# Nanobody mutations at the interface with FliS

The target was the flagellar secretion chaperone FliS from Myxococcota: MTSPLISVTAAASKYRGVQLQTSSPAQLVVMLYDGILRFVTEAHAAIETDDRARMGDRVGRALAIVDELTATLDPKYAPELAENMTALYGFCKRRLYEANLHRDPQALADVKTAIVPLRDAFASISGK

The starting nanobody, numbered sequentially rather than by an antibody scheme: EVQLVESGGGLVQAGGSLRLSCVASGITLKNPMMAWYRQPPGNERDWVATILISMPLYADSVKGRFTVSRDNAKNTLYLQMNSLEPEDTATYYCWDSETAIWGQGTLVTVSS

Co-folded model of the target and the binder:
């Protein structure tokens, strides 16, 4: 018996209106998650080289993607899923703010820990 | 104050089953995500399974063999592992998005 919460395919449908003409909804979401992961990796590297300006730029880019993902959720269609995803994205934003404020590489690692499972799940669907 | 404690690991023969538990203390169950990761000997920590409140997600390597679940009343995350293979040998960790902490890990050894 599956949960009344919607599958990963239904979650991908919640982002359909973001970019309909270039790829499937799942592929678009994977591209956005990959962007977050890349910018977080680059921000971490900037901490290692004591480059605060670059770290802030990369964190800001990751944050913009998280904001876009949050803004395109449609709670009317699947309110519990939208609540879960909004809370998870809120966690990511909090950690990104902490990384920028305290130059904390663990906060960046936490964002990766949260995003990798979602990225992999959407990628699995889009490749099928 | 906040702790995650994994248990249920051990030595098991290939084809066997184990059930891992992760008990959380000092934390509310409003967290949107709990996850299992594993670290094989000499390797990086790999994602295994995630639960978003009640929606499970699985790495391709464990689909159909592993089941993740949570009991909010007991603050416990479970991982039922069936049809275990030697490649499943690893230290298994749980992770909680509310506090972003890791447990101490529980070792699973699958002998051929």
């Amino acid at each position: 018996m599956t949960s009344p919460l919607i599958s990963v395919t239904a979650a991908a449908s919640k982002y359909r209106g973001v970019q309909l003409q270039t790829s499937s909804p799942a592929q678009l979401v994977v591209m956005l998650y990959d962007g977050i992961l890349r910018f977080v990796t680059e921000a971490h590297a900037a901490i290692e080289t004591d480059d605060r300006a670059r770290m802030g730029d990369r964190v800001g880019r990751a944050l913009a993607i998280v904001d876009e993902l949050t803004a395109t959720l449609d709670p009317k269609y699947a309110p519990e899923l939208a609540e879960n995803m909004t809370a998870l994205y809120g966690f990511c934003k909090r950690r990104l703010y902490e990384a920028n404020l305290h130059r904390d590489p663990q906060a960046l690692a936490d964002v990766k820990t949260a995003i990798v499972p979602l990225r992999d799940a959407f990628a699995s669907i889009s490749g099928k | 104050e906040v702790q995650l404690v994994e248990s249920g690991g051990g030595l098991v023969q290939a084809g066997g089953s184990l059930r891992l538990s992760c008990v959380a203390s000092g934390i509310t169950l409003k967290n949107p995500m709990m996850a299992w990761y594993r670290q094989p000997p000499g390797n990086e920590r790999d994602w295994v399974a995630t639960i978003l409140i009640s929606m499970p997600l699985y790495a391709d390597s464990v689909k159909g063999r592993f089941t993740v679940s949570r009991d909010n009343a007991k603050n416990t995350l479970y991982l039922q592992m069936n049809s275990l293979e030697p490649e499943d040998t690893a230290t298994y960790y749980c992770w909680d998005s509310e506090t972003a902490i890791w447990g101490q890990g529980t070792l699973v050894t699958v002998s051929s």

Every structure and binding effect described here was computed, not measured.

## CDR3 and its neighbouring loops

The first variant changed S to I at position 97, in CDR3, and ranked far worse than the starting design. The serine had only grazed target F91, and with isoleucine the nanobody could not be placed reliably on FliS. A hydrophobic side chain beside an aromatic ring is reasonable chemistry, so the old contact did not explain the loss.

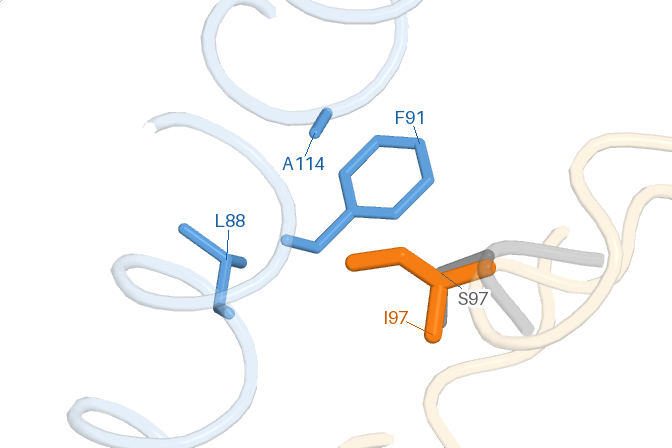
S to I at position 97 beside target L88, F91 and A114, with the old side chain gray, the new one orange and target residues blue. In every panel, a dashed line is a polar contact in that particular model; the description keeps to bonds found in a majority of the models.

Pairing P to L at position 32 in CDR1 with M to L at position 55 in CDR2 left predicted affinity about the same. Binder P32 had brushed target N84 and A87, whereas L32 rested against A87. Binder L55 kept the methionine's faint contact with target L81 and added one with N84. Elsewhere, binder S97 settled against target F91 while binder L57 lost its packing on target A121, so gains and losses may have cancelled. Neither mutation was kept.

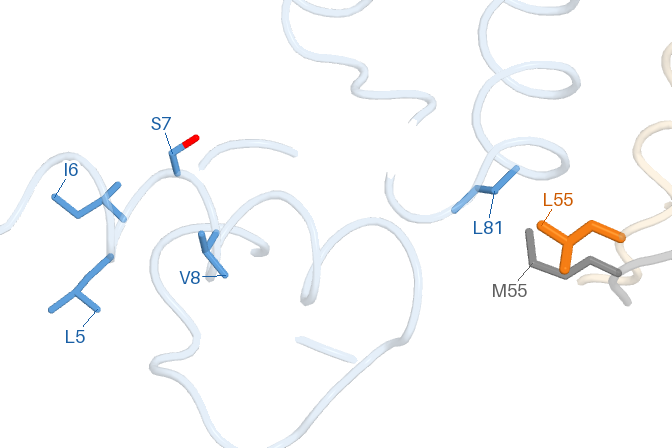
M to L at position 55, with target L5, I6, S7, V8 and L81.

With E to R at position 98, in CDR3, the nanobody scored far below the starting design. The glutamate had no steady partner on FliS, yet the variant had no dependable binding mode. The charge reversal may have disturbed the loop or its electrostatic surroundings.

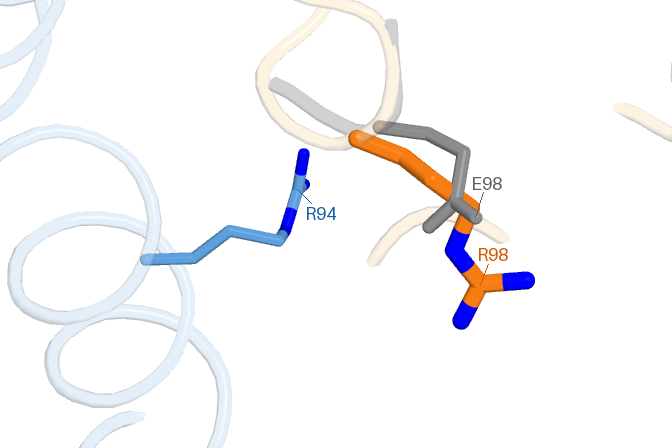
E to R at position 98, overlaid on the earlier pose, with target R94.

The next variant combined M to E at position 33, S to N at position 54 and A to P at position 100, one in each CDR. Predicted affinity decreased sharply. Binder M33 had lain against target L88, A114 and P117, and binder A100 against target F91 and D110, while S54 had no lasting contact. No reliable complex emerged. A carboxylate on a hydrophobic patch or a proline constraining CDR3 could each have been responsible.

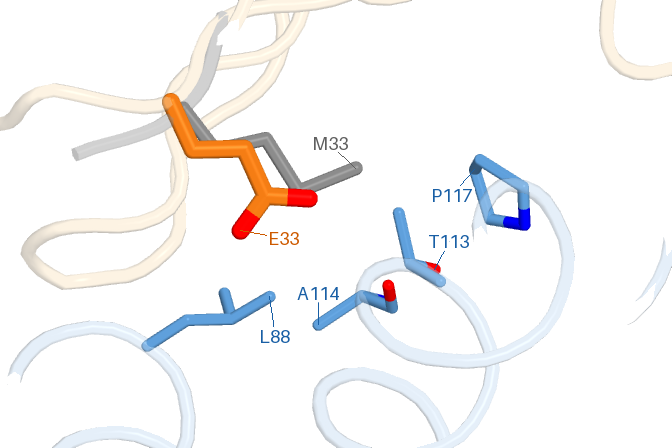
M to E at position 33, overlaid on the earlier pose, with target L88, T113, A114 and P117.

P to L at position 32 then came together with S to I at position 97, and this variant ranked better than the start, becoming the best design so far. Where proline and serine had made only glancing contacts, binder L32 packed against target N84 and A87, and binder I97 against target L88 and F91. The two aliphatic side chains thus covered successive turns of one helix. Since the same isoleucine had been very costly alone, its effect depended on position 32. Perhaps replacing the rigid proline let the loops accommodate it.

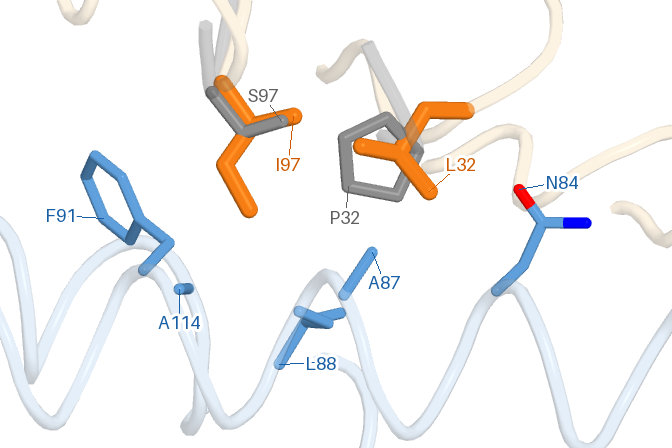
S to I at position 97 and P to L at position 32, with target N84, A87, L88, F91 and A114.

## The loops facing target N84, F91 and A121

On this new background, L to V at position 32 plus L to W at position 57 in CDR2 was expected to give a much weaker binder. The leucine at 32 had contacted target N84 and A87, and the one at 57 target A121. The variant found no convincing placement. Valine may have been too short, or tryptophan too bulky.

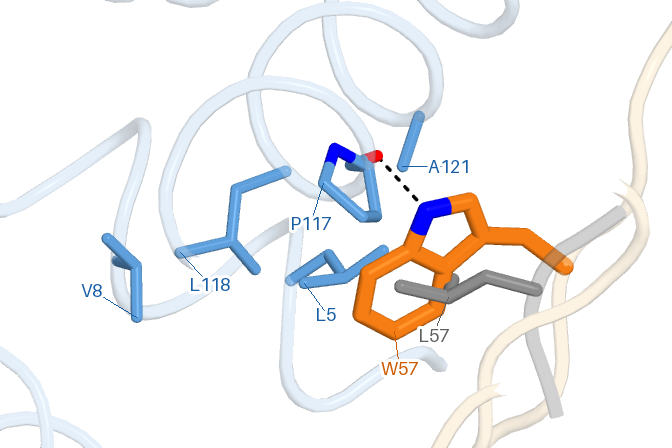
L to W at position 57, with target L5, V8, P117, L118 and A121.

A variant with N to L at position 31 in CDR1, I to V at position 53 in CDR2 and L to Y at position 57 scored far below the best design so far. Binder N31 had skimmed target N84, binder I53 had leaned on target E80 and N84, and binder L57 on target A121. The new contacts were too uncertain to read. An aromatic at 57 was again a suspect, though it was not isolated.

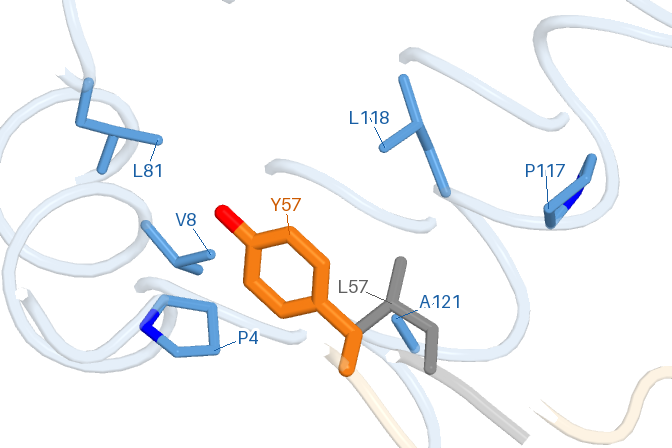
L to Y at position 57, with target P4, V8, L81, P117, L118 and A121.

Changing I to F at position 53 and W to V at position 95 greatly decreased predicted affinity. W95, in the binder's CDR3, had bridged two helices through target F91, T113 and A114, a span valine could hardly cover. Phenylalanine may also have crowded target E80 and N84, where the isoleucine had sat. Without a trustworthy structure, both explanations stayed open.

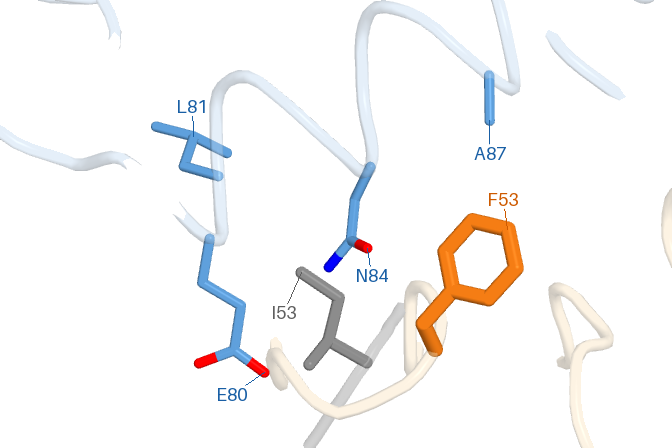
I to F at position 53, with target E80, L81, N84 and A87.

Next came P to G at position 56 in CDR2 and I to F at position 97, which together ranked far worse. Binder P56 had no consistent target contact, while I97 had fitted against target L88 and F91. The binding mode became uncertain, possibly because the phenyl ring was too large or because CDR2 lost a backbone restraint.

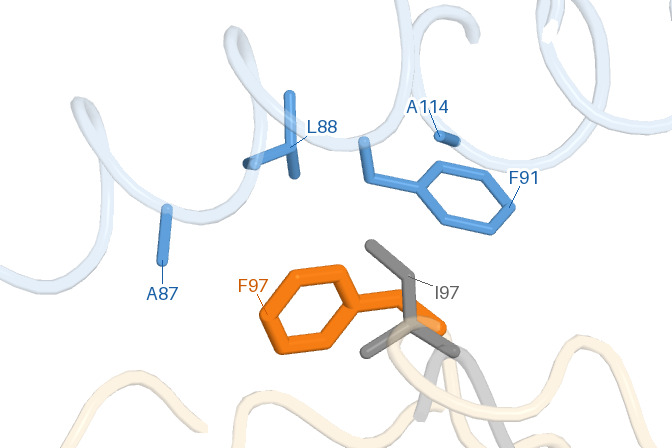
I to F at position 97, with target A87, L88, F91 and A114.

Another variant carried L to W at position 57, I to V at position 97 and A to N at position 100, and was expected to be a far weaker binder. The old side chains had made nonpolar contacts: 57 with target A121, 97 with target L88 and F91, and 100 with F91. Added bulk, shorter reach or new polarity could each have spoiled these, and no clear placement remained.

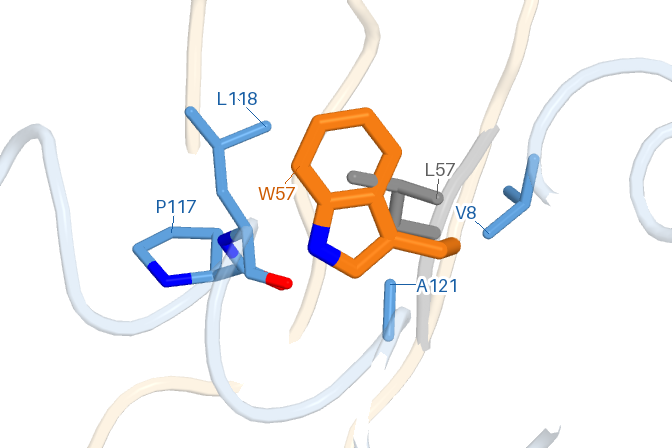
L to W at position 57, overlaid on the earlier pose, with target V8, P117, L118 and A121.

On its own, P to T at position 56 scored far below the best design so far. The proline had no steady contact to lose, yet the complex was no longer well defined. Both variants lacking it fared badly, suggesting that it held CDR2 in shape.

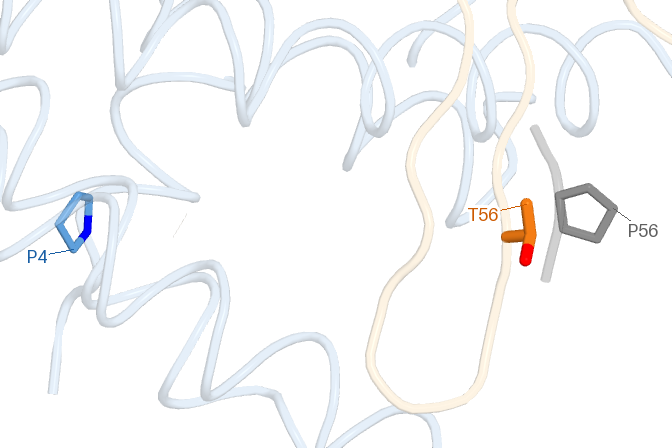
P to T at position 56, with target P4.

Predicted affinity decreased steeply with the combination of L to F at position 32, I to F at position 53 and A to F at position 100. The original residues had lined up along target E80, N84, A87 and F91, and the variant could not be positioned with confidence. Three rings may have been more than this helix face could accommodate.

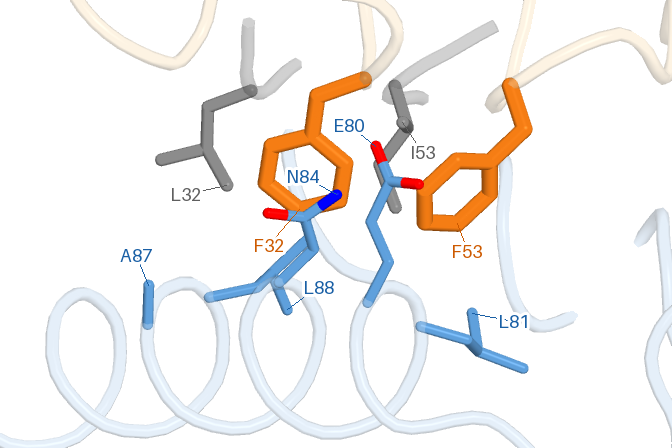
I to F at position 53 and L to F at position 32, with target E80, L81, N84, A87 and L88.

The variant with N to M at position 31, M to I at position 33 and I to A at position 53 ranked far worse. Here the nanobody shifted on the target. Binder M33 had rested on target A114 and P117, but I33 met target L81 and L118 instead. Binder positions 31 and 53 lost their contacts around target N84, and binder W95 came off target F91. Flexible methionine may have suited the original site better than branched isoleucine, although any of the mutations could have caused the shift.

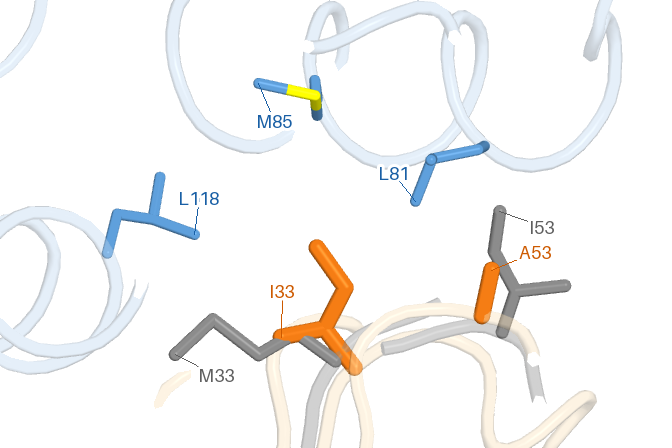
M to I at position 33 and I to A at position 53, with the old binder overlaid on the new pose beside target L81, M85 and L118.

## The periphery of CDR1 and CDR3

Together, M to T at position 34, E to D at position 98 and T to S at position 99 scored above the best design so far, and all three were carried forward. None of these binder positions made steady contact with FliS before or after, and binder I53 even lost its packing against target E80. The contacts therefore did not explain the gain. Smaller side chains may have let the loops settle differently, and aspartate, unlike the earlier arginine, preserved the negative charge at 98.

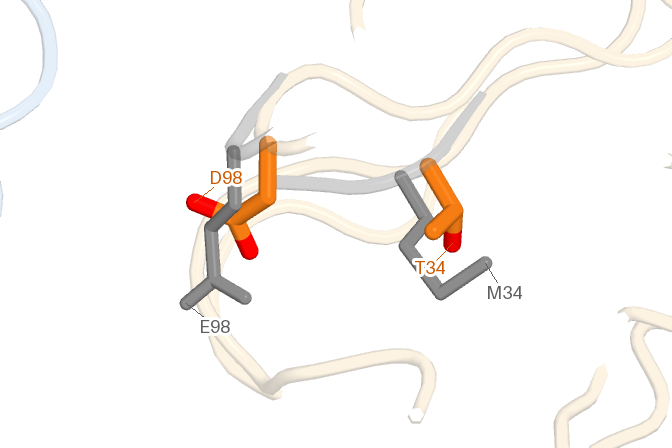
M to T at position 34 and E to D at position 98, with no target residue near enough to draw.

## CDR2 and CDR1 around target L81, N84 and P117

Adding L to V at position 32, T to P at position 50 and L to R at position 52 greatly decreased predicted affinity. Binder L32 had by now reached target L88 as well as N84 and A87. In CDR2, T50 had sat against target P117, and L52 had lightly touched target L88 and L118. No reliable structure resulted. Arginine may have brought charge into a hydrophobic area, proline may have distorted the strand, or valine may have lacked reach.

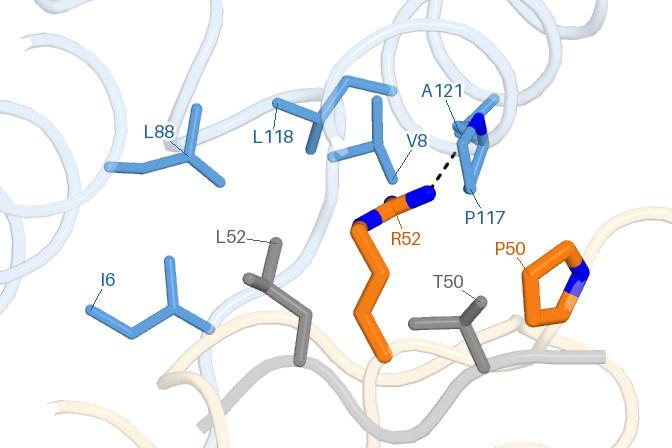
L to R at position 52 and T to P at position 50, with target I6, V8, L88, P117, L118 and A121.

With I to G at position 53 alone, the nanobody was expected to be a stronger binder and became the best design so far. Isoleucine had packed against target N84, which glycine only brushed. However, binder L52 now pressed against N84, and binder M55 against target L81. Removing the side chain, or freeing the backbone, probably let these neighbours move closer.

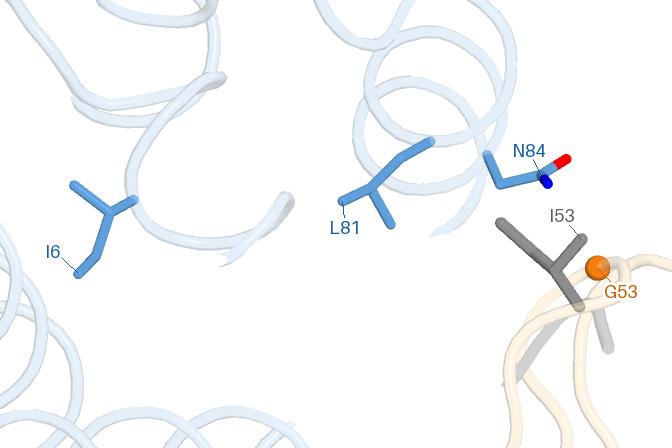
I to G at position 53, with target I6, L81 and N84.

From there, L to T at position 52 ranked worse. Leucine had covered target L81 and N84, whereas threonine kept only a marginal contact with N84. The shorter, more polar side chain apparently could not replace the leucine-to-leucine packing.

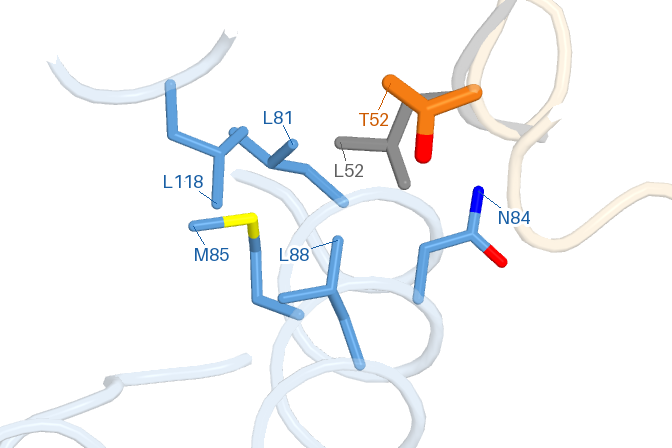
L to T at position 52, with target L81, N84, M85, L88 and L118.

A variant joining N to Q at position 31 with L to P at position 57 scored far below the best design so far. Binder N31 had only grazed target N84, while binder L57 had rested on target A121. The new arrangement was uncertain. Proline, which shortens the side chain and removes a backbone hydrogen-bond donor, seemed the likelier cause, but was not tested alone.

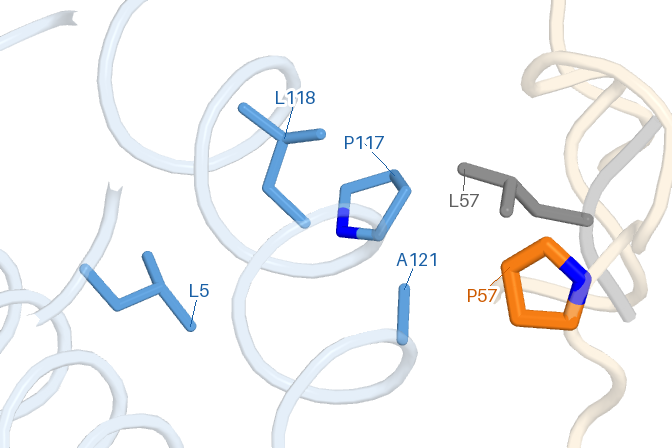
L to P at position 57, with target L5, P117, L118 and A121.

## The whole interface

The overall best design ranked far better than the start and had a confidently predicted interface. It carried P to L at position 32, M to T at position 34, I to G at position 53, S to I at position 97, E to D at position 98 and T to S at position 99.

Its sequence: EVQLVESGGGLVQAGGSLRLSCVASGITLKNLMTAWYRQPPGNERDWVATILGSMPLYADSVKGRFTVSRDNAKNTLYLQMNSLEPEDTATYYCWDIDSAIWGQGTLVTVSS

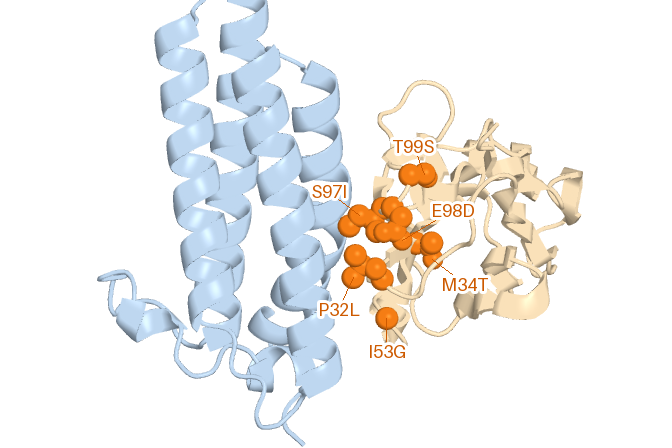
The final complex, with FliS pale blue, the nanobody pale orange and side chains that differ from the start as orange spheres.

The predictions favored a mostly hydrophobic surface fitted closely to the FliS helices. Medium-sized aliphatic residues, binder L32 and I97, worked as a pair along target N84, A87, L88 and F91, with the small binder A100 also against F91. Binder W95 and M33 bridged from that helix to target T113, A114 and P117. In CDR2, glycine at 53 was favored, with L52 on target L81 and N84, M55 on target P4, L5 and L81, T50 on target P117, and L57 on target A121.

The framework also contributed, although these positions were never varied. Binder Y37 and W102 packed against target T113, with Y37 hydrogen bonding to its backbone. Binder W47 covered target P117 and D120, and binder D60 and K63 hydrogen bonded to target S124.

In the binder, the predictions disfavored replacing P56, shortening L52 to threonine, placing arginine at 98 and introducing I97 while P32 remained. Variants with aromatics at 32, 53, 57, 97 or 100, charges at 33 or 52, valine at 95, or new prolines also ranked far worse, though those mutations were only seen in combination with others.